# Mutating an antibody Fv against TonB

Target, the energy transducer TonB from Burkholderiales (possibly a single domain): MEEEGTVSLRFLVGADGKVIQSEVEKSSGFKRLDEAARAGLSKCAFKPATVDGKPEQGWASMKYTWRLE

Starting Fv: VH: EVQLVESGGGVVQPGGSLRLSCAASGFTFFIHNMHWVRQAPGKGLEWVSVIRALISKPYYADSVKGRFSISRDDSKNSLYLQMNSLRTEDTALYYCAKNPLELESDYSTFTHGMAVWGQGTTVTVSS VL: QSVLTQPPSASGTPGQRVTISCSGSSSNIGGYRVNWYQQLPGTAPKLLIYSNNNRASGVPDRFSGSKSGTSASLAISGLQSEDEADYYCAALDSNYAFVFGGGTKLTVL

Structure prediction before any mutation:
């Protein structure tokens, strides 16, 4: 049985764009897929939140869908 | 610009081995499923293998199971196909293709299908 | 023999509508989404249709796909000379292998 589904993640993105903290908000139904997505996407750099044009840390949401087809 | 460039093709005798490479650029490689597809001269497309993003789980066509091994190196943005015990029926142009991912965020959209293919690398198995 | 069956050839004149069939089984098309690829002579394949009926980016709206039961169809309306190419359907199967149709050579007369 192949593991497929959508995982919802939250990333706390620092002012420098790097991920400080990451959470699984909604499981895909498969813990291994959830952790692979969280850990892998945590290595990305993201555009930080801004307040008055200055970068600040903030939460961002993401959904990643596991699918062969 | 998104690019996939295959290499490593050549001429080998039956029973021989080759290792194909696919160099990727212009996109975030590690989050995409990656495929090998081949086309024998004058023939149609035949899917060979896919390796899943992140968990790197491989799947193979029955015709190549036990002989071919797909792998990826996300740090080098590269996809590989180790081909062993080659047969004359493995003679083909081998394409690398990226599978889309479904990633929804404040900053991205879905990508779909085998949206990008390389130009291929030729493998000839003959005595 | 291809797992998915397509007619080996199709033809039409400019402006006509042509359909290309793709016949499979419950173990592939019946349970999984269908993609269509166009291959112009001497070039790599190009995705036309994904997930049964969605056009890939840049594909004109005269291309459309559909799926019913264990079969899929690609329709090309307003046929143009540049549509002369080979067309392949593809789907995942229940063994988690992708399968292609044998291809259809479309000739524009």

The site spanned a target helix around Ala36 and Gly40, a strand from Ala60 to Trp66, and the charged ends of the chain, including Glu2, Arg67 and Glu69. Every structure and binding effect here came from computation, not measurement.

Antibody residues are marked heavy or light, and all others belong to TonB. Numbering runs sequentially along each chain. Each design was compared with the parent sequence, meaning the best one up to that point.

## Heavy Ser105→Tyr

Heavy Ser105, in CDR-H3, rested against Met62. Think of this mutation as a predicted downgrade to binding. No reliable pose emerged, and the ring may have been too bulky beside the target strand.

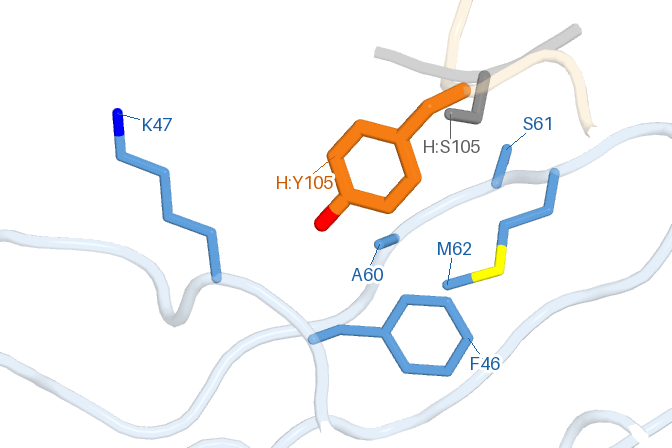
Heavy Ser105→Tyr near Ser61 and Met62, with the old side chain gray, the new one orange and the target blue. Here and below, any dashes link polar atoms that lie close in one sampled model; the discussion ignores those that don't recur across predictions.

## Heavy Tyr59→Lys

Heavy Tyr59, in CDR-H2, hydrogen-bonded to Glu2 and lay against it and Leu68. The lysine variant was modelled as the weaker binder. Its placement was uncertain, but a nearby acid evidently did not ensure that a positive charge could replace the ring.

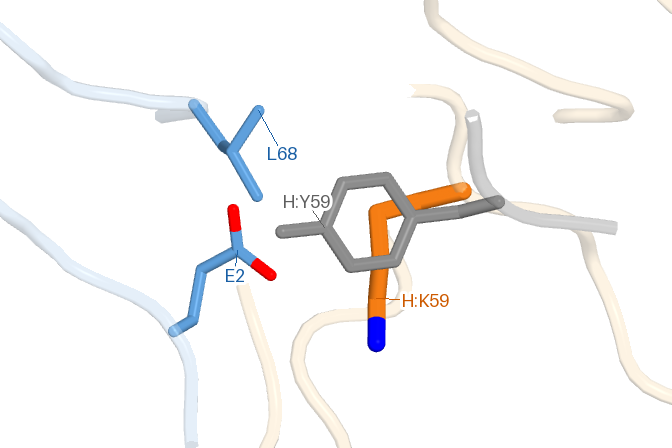
Heavy Tyr59→Lys beside Glu2 and Leu68.

## Heavy Leu54→Ile and light Tyr96→Gln

Heavy Leu54, in CDR-H2, sat among Ala36, Ala37, Tyr64 and Trp66. Light Tyr96, in CDR-L3, touched Glu2 and Leu68 and hydrogen-bonded to the Glu2 backbone. Modeling suggested that the double mutant lost affinity. It had no dependable pose, and either change could have disturbed the packing.

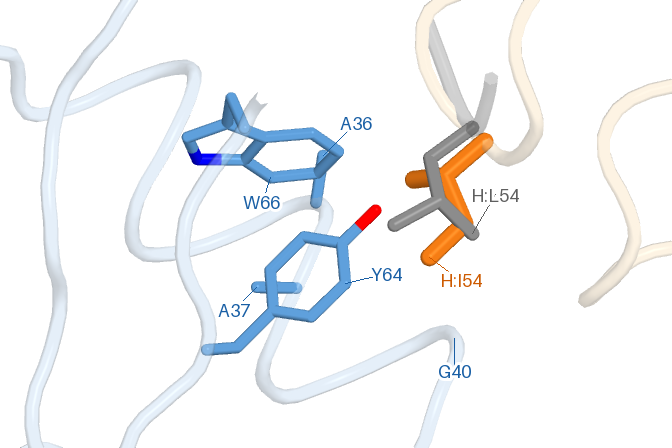
Heavy Leu54→Ile among Ala36, Ala37, Tyr64 and Trp66.

## Heavy Asn99→Tyr

Heavy Asn99, at the base of CDR-H3, only grazed Leu68. With tyrosine there, the Fv was predicted to be a tighter partner, and it became the parent sequence. The ring packed against Glu69, probably filling space that asparagine could not reach. Elsewhere, heavy Thr109 met Lys47, while helix contacts at Gly40 and Leu33 were lost.

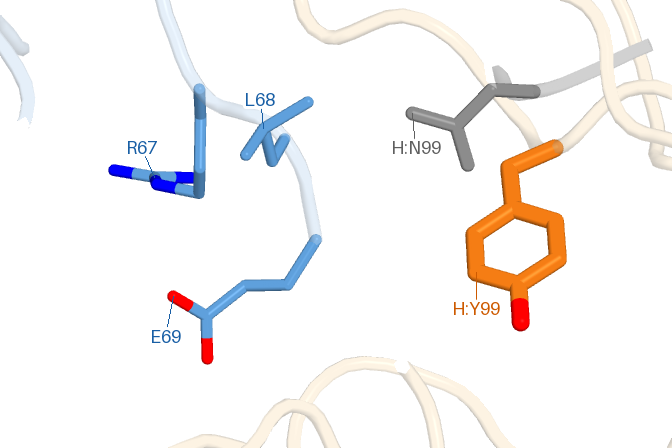
Heavy Asn99→Tyr near Arg67, Leu68 and Glu69.

## Heavy Asp106→Phe and heavy Phe110→Tyr

In CDR-H3, heavy Asp106 touched Ala60 and hydrogen-bonded to the Ser61 backbone, while heavy Phe110 nestled among Leu41, Cys44, Phe46 and Met62. The computed binding outlook for the pair was negative. The model settled on no clear pose. Removing a polar group at the strand or adding a hydroxyl to a greasy patch could each have been costly.

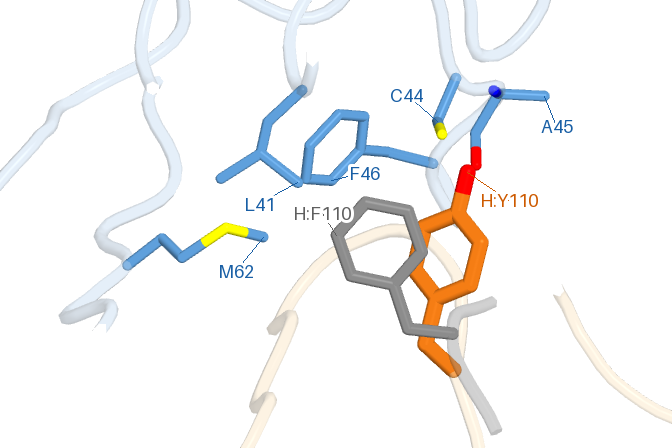
Heavy Phe110→Tyr, overlaid on the parent pose, near Leu41, Cys44, Phe46 and Met62.

## Heavy Tyr107→His

Heavy Tyr107, in CDR-H3, made only glancing contact with Phe46 and Lys47. The bottom line was improved predicted binding, so the mutation was kept. Histidine packed against Lys47 and Ala60 and formed a main-chain hydrogen bond with Lys47. The smaller ring may have let the loop settle closer.

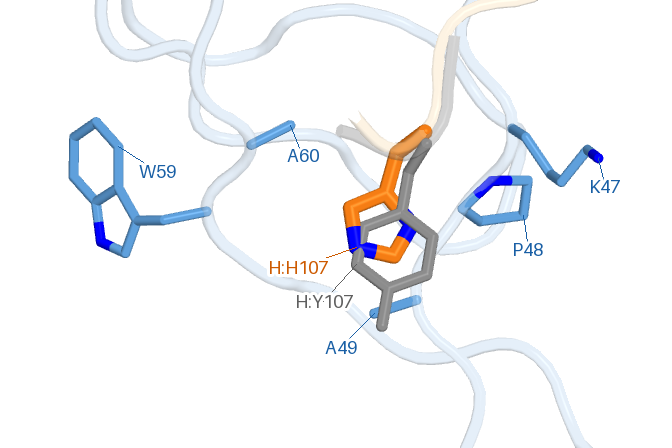
Heavy Tyr107→His near Lys47 and Ala60.

## Heavy Asn33→Lys and light Leu92→Asp

Heavy Asn33, in CDR-H1, hydrogen-bonded to the backbone from Arg67 to Glu69 and packed against Glu69. Light Leu92, in CDR-L3, touched Leu68. Think of the pair as a major downgrade in modelled binding. No trustworthy pose was found. Lysine probably could not mimic the short amide, and aspartate would suit Leu68 poorly, but the two effects were not separated.

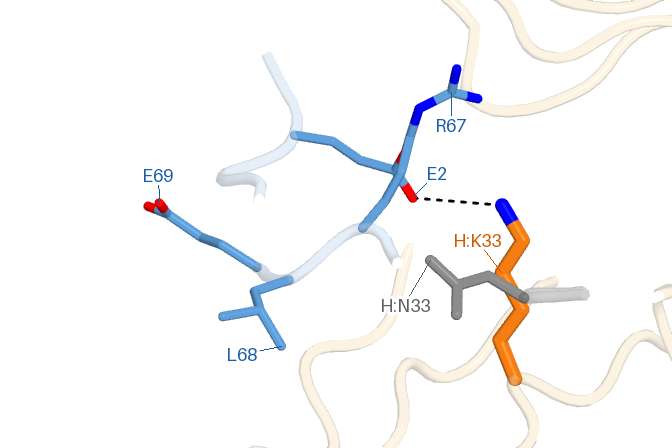
Heavy Asn33→Lys beside Arg67, Leu68 and Glu69.

## Heavy Leu54→Met and heavy Ser108→Tyr

Heavy Leu54 now touched Ala37, Tyr64 and Trp66, and heavy Ser108, in CDR-H3, touched Phe46. This variant was predicted to be the stronger binder, and both mutations were carried forward. Methionine kept leucine's partners and reached Gly40, while tyrosine stayed against Phe46. Heavy Phe30 regained Gly40, and heavy Ser105 hydrogen-bonded to the Ser61 backbone. Fuller packing at either position could have helped.

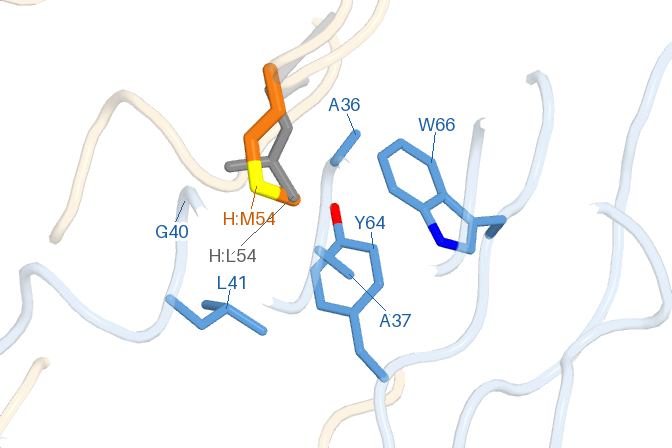
Heavy Leu54→Met among Ala37, Gly40, Tyr64 and Trp66.

## Heavy Tyr59→Pro

Heavy Tyr59 still hydrogen-bonded to Glu2 and touched Leu68. Modeling suggested that the proline design lost affinity. Proline made no lasting target contact, and the salt bridge from heavy Lys57 to Glu2 disappeared, although heavy Arg52 formed one. Proline probably lacked the reach and hydrogen-bond donor this position needed.

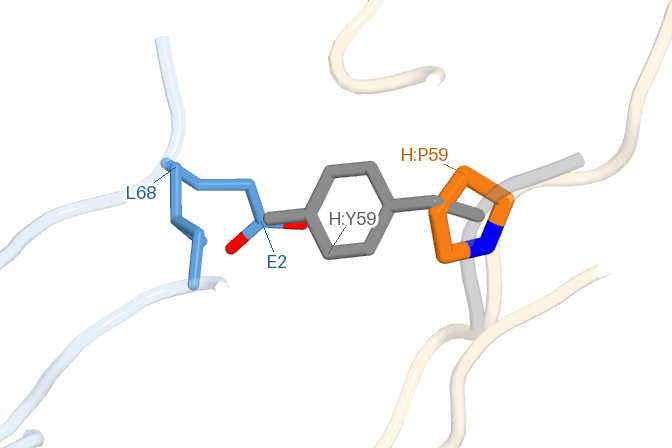
Heavy Tyr59→Pro near Glu2 and Leu68.

## Heavy Arg52→Lys

Heavy Arg52, in CDR-H2, hydrogen-bonded to the Glu3 backbone and touched Leu68. With lysine, the Fv was expected to be a looser partner. The Leu68 contact survived, but the hydrogen bond did not, nor did the bridge from heavy Lys57 to Glu2. Since charge was conserved, arginine's reach and branched tip likely mattered.

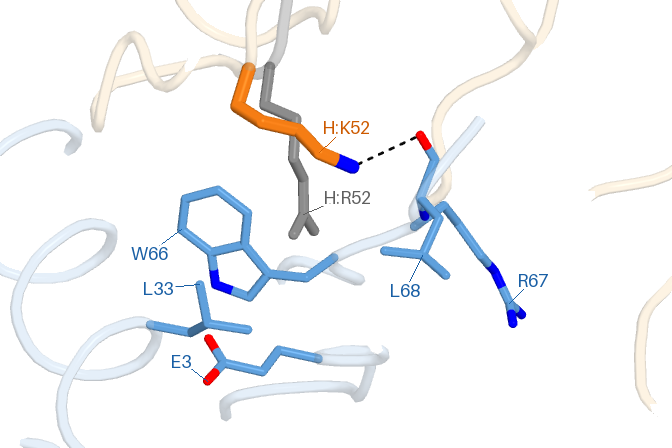
Heavy Arg52→Lys near Glu3 and Leu68.

## Heavy Ile55→Asp

Heavy Ile55, in CDR-H2, brushed Arg32, Leu33, Ala36 and Trp66. The computed binding outlook was strongly negative. Aspartate formed a salt bridge with Arg32, but heavy Ile31 lost its backbone hydrogen bond to Tyr64, and other contacts shifted. A charge beside this mostly hydrophobic patch may have cost more than the bridge returned.

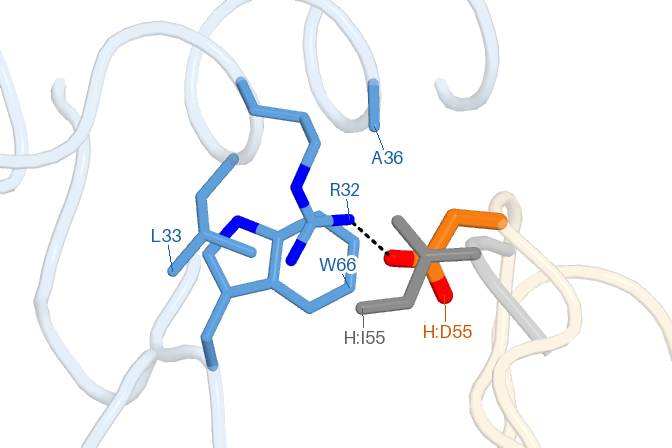
Heavy Ile55→Asp near Arg32, Leu33, Ala36 and Trp66.

## Heavy Phe30→Tyr and heavy Glu102→Gly

Heavy Phe30, in CDR-H1, lay on Gly40 and Cys44. Heavy Glu102, in CDR-H3, packed and paired backbones with Thr65 and formed a salt bridge with Arg67. The bottom line was much poorer predicted binding. Tyrosine added hydrogen bonds to the Gly40 and Cys44 backbones, while glycine kept only the backbone pairing. Losing the salt bridge and loosening the loop were plausible causes, though neither mutation was tested alone.

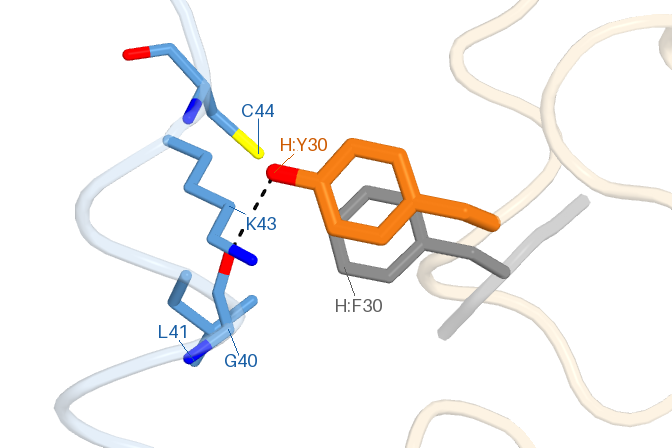
Heavy Phe30→Tyr near Gly40, Lys43 and Cys44.

## Heavy Met54→Leu

Heavy Met54 packed against Ala37, Gly40, Tyr64 and Trp66. Think of the return to leucine as a large predicted downgrade. Leucine touched the same residues, so the contacts did not explain the drop. Because heavy Tyr108 stayed in place, the result suggested that methionine itself had contributed to the earlier gain.

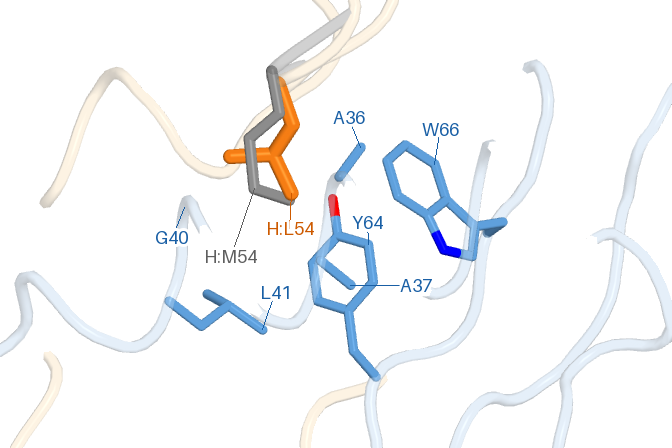
Heavy Met54→Leu among Ala37, Gly40, Tyr64 and Trp66.

## Heavy Met54→Ile

This mutation also replaced the methionine lying between the helix and strand. The variant was modelled as a far weaker binder. Isoleucine touched only Ala36 and Trp66. Taken with leucine, this suggested that the pocket preferred a flexible, unbranched side chain.

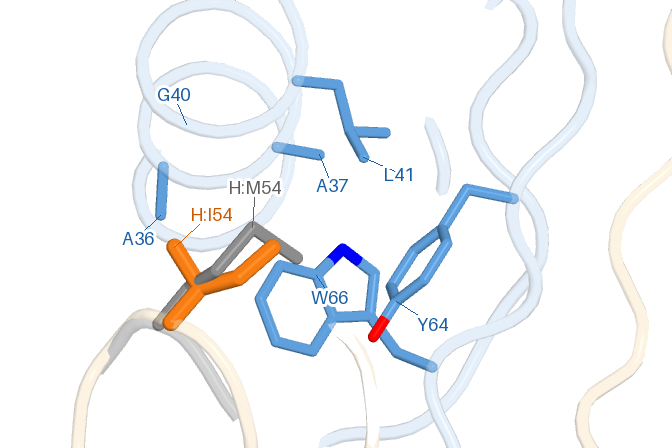
Heavy Met54→Ile near Ala36, Tyr64 and Trp66.

## Heavy Leu101→Phe and light Arg33→Thr

Heavy Leu101, in CDR-H3, touched Tyr64. Light Arg33, in CDR-L1, formed salt bridges with Glu4 and Glu69 but also sat against the like-charged Arg67. Modeling suggested that the pair lost considerable affinity. The pose was unresolved. Lost salt bridges may have outweighed any relief of repulsion, or phenylalanine may have crowded Tyr64.

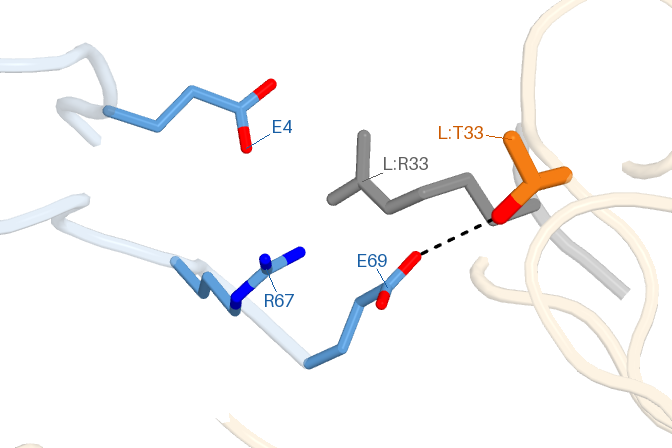
Light Arg33→Thr near Glu4, Arg67 and Glu69.

## Heavy Tyr59→Arg

Heavy Tyr59 again started out hydrogen-bonded to Glu2 and packed against Glu2 and Leu68. With arginine, the Fv was predicted to be a tighter partner and became the parent sequence. Arginine kept that packing, formed a salt bridge with Glu2 and hydrogen-bonded to the Leu68 backbone. Heavy Arg52 traded its Leu68 contact for a bond to the Arg67 backbone. The flat guanidinium group probably combined ring-like packing with hydrogen bonding in a way that proline and lysine could not, though lysine was tried in an earlier parent.

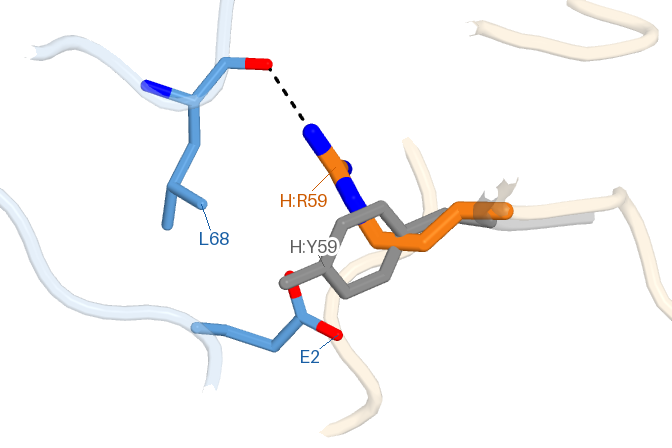
Heavy Tyr59→Arg beside Glu2 and Leu68.

## Heavy Asp106→Gly

Heavy Asp106 packed against Ser61 and hydrogen-bonded to its backbone and side chain. The computed binding outlook was about neutral, and the parent sequence was retained. Glycine hardly contacted Ser61, so those bonds may have contributed little net benefit.

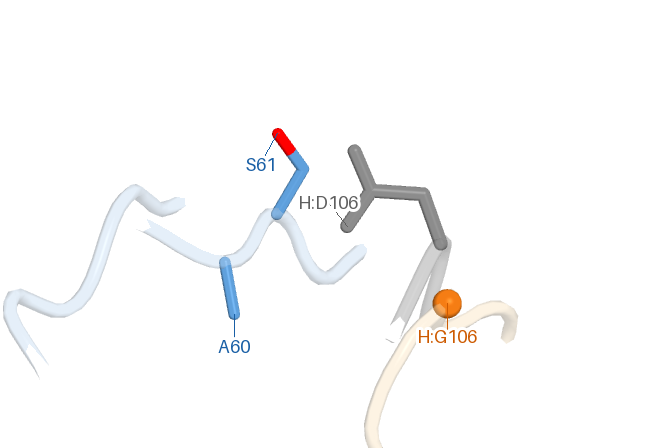
Heavy Asp106→Gly near Ala60 and Ser61.

## The final design and what TonB wants

Best sequence overall: VH: EVQLVESGGGVVQPGGSLRLSCAASGFTFFIHNMHWVRQAPGKGLEWVSVIRAMISKPRYADSVKGRFSISRDDSKNSLYLQMNSLRTEDTALYYCAKYPLELESDHYTFTHGMAVWGQGTTVTVSS VL: QSVLTQPPSASGTPGQRVTISCSGSSSNIGGYRVNWYQQLPGTAPKLLIYSNNNRASGVPDRFSGSKSGTSASLAISGLQSEDEADYYCAALDSNYAFVFGGGTKLTVL

It carried heavy Leu54→Met, Tyr59→Arg, Asn99→Tyr, Tyr107→His and Ser108→Tyr, with the light chain unchanged. It was predicted to bind far better than the starting Fv, and its interface was modelled with confidence.

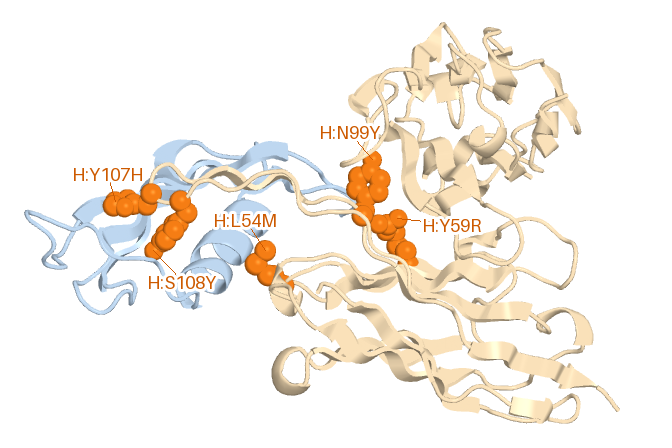
The final complex, with the target pale blue, the Fv pale orange and the mutated side chains as orange spheres.

The predictions favored methionine at heavy 54, in the hydrophobic pocket around Ala37, Tyr64 and Trp66, with nonpolar heavy Ile55 beside it. At the target's chain ends, they favored arginines at heavy 52 and 59, which could bond to the backbone near Glu2 and Leu68, and tyrosine at heavy 99 against Glu69. Along the strand, CDR-H3 paired with the target backbone and did best with small heavy Ser105 and compact heavy His107, while heavy 106 tolerated glycine.

Heavy Tyr108 was never assessed alone. Likewise, the case for keeping heavy Asn33, heavy Glu102 and light Arg33 as polar anchors around Arg67 and Glu69 rested on their contacts and on double mutants.

The predictions disfavored branched side chains at heavy 54, aspartate at heavy 55, tyrosine at heavy 105, proline at heavy 59, and lysine at heavy 52 or 59. On this target, shape appeared to matter as much as complementary charge.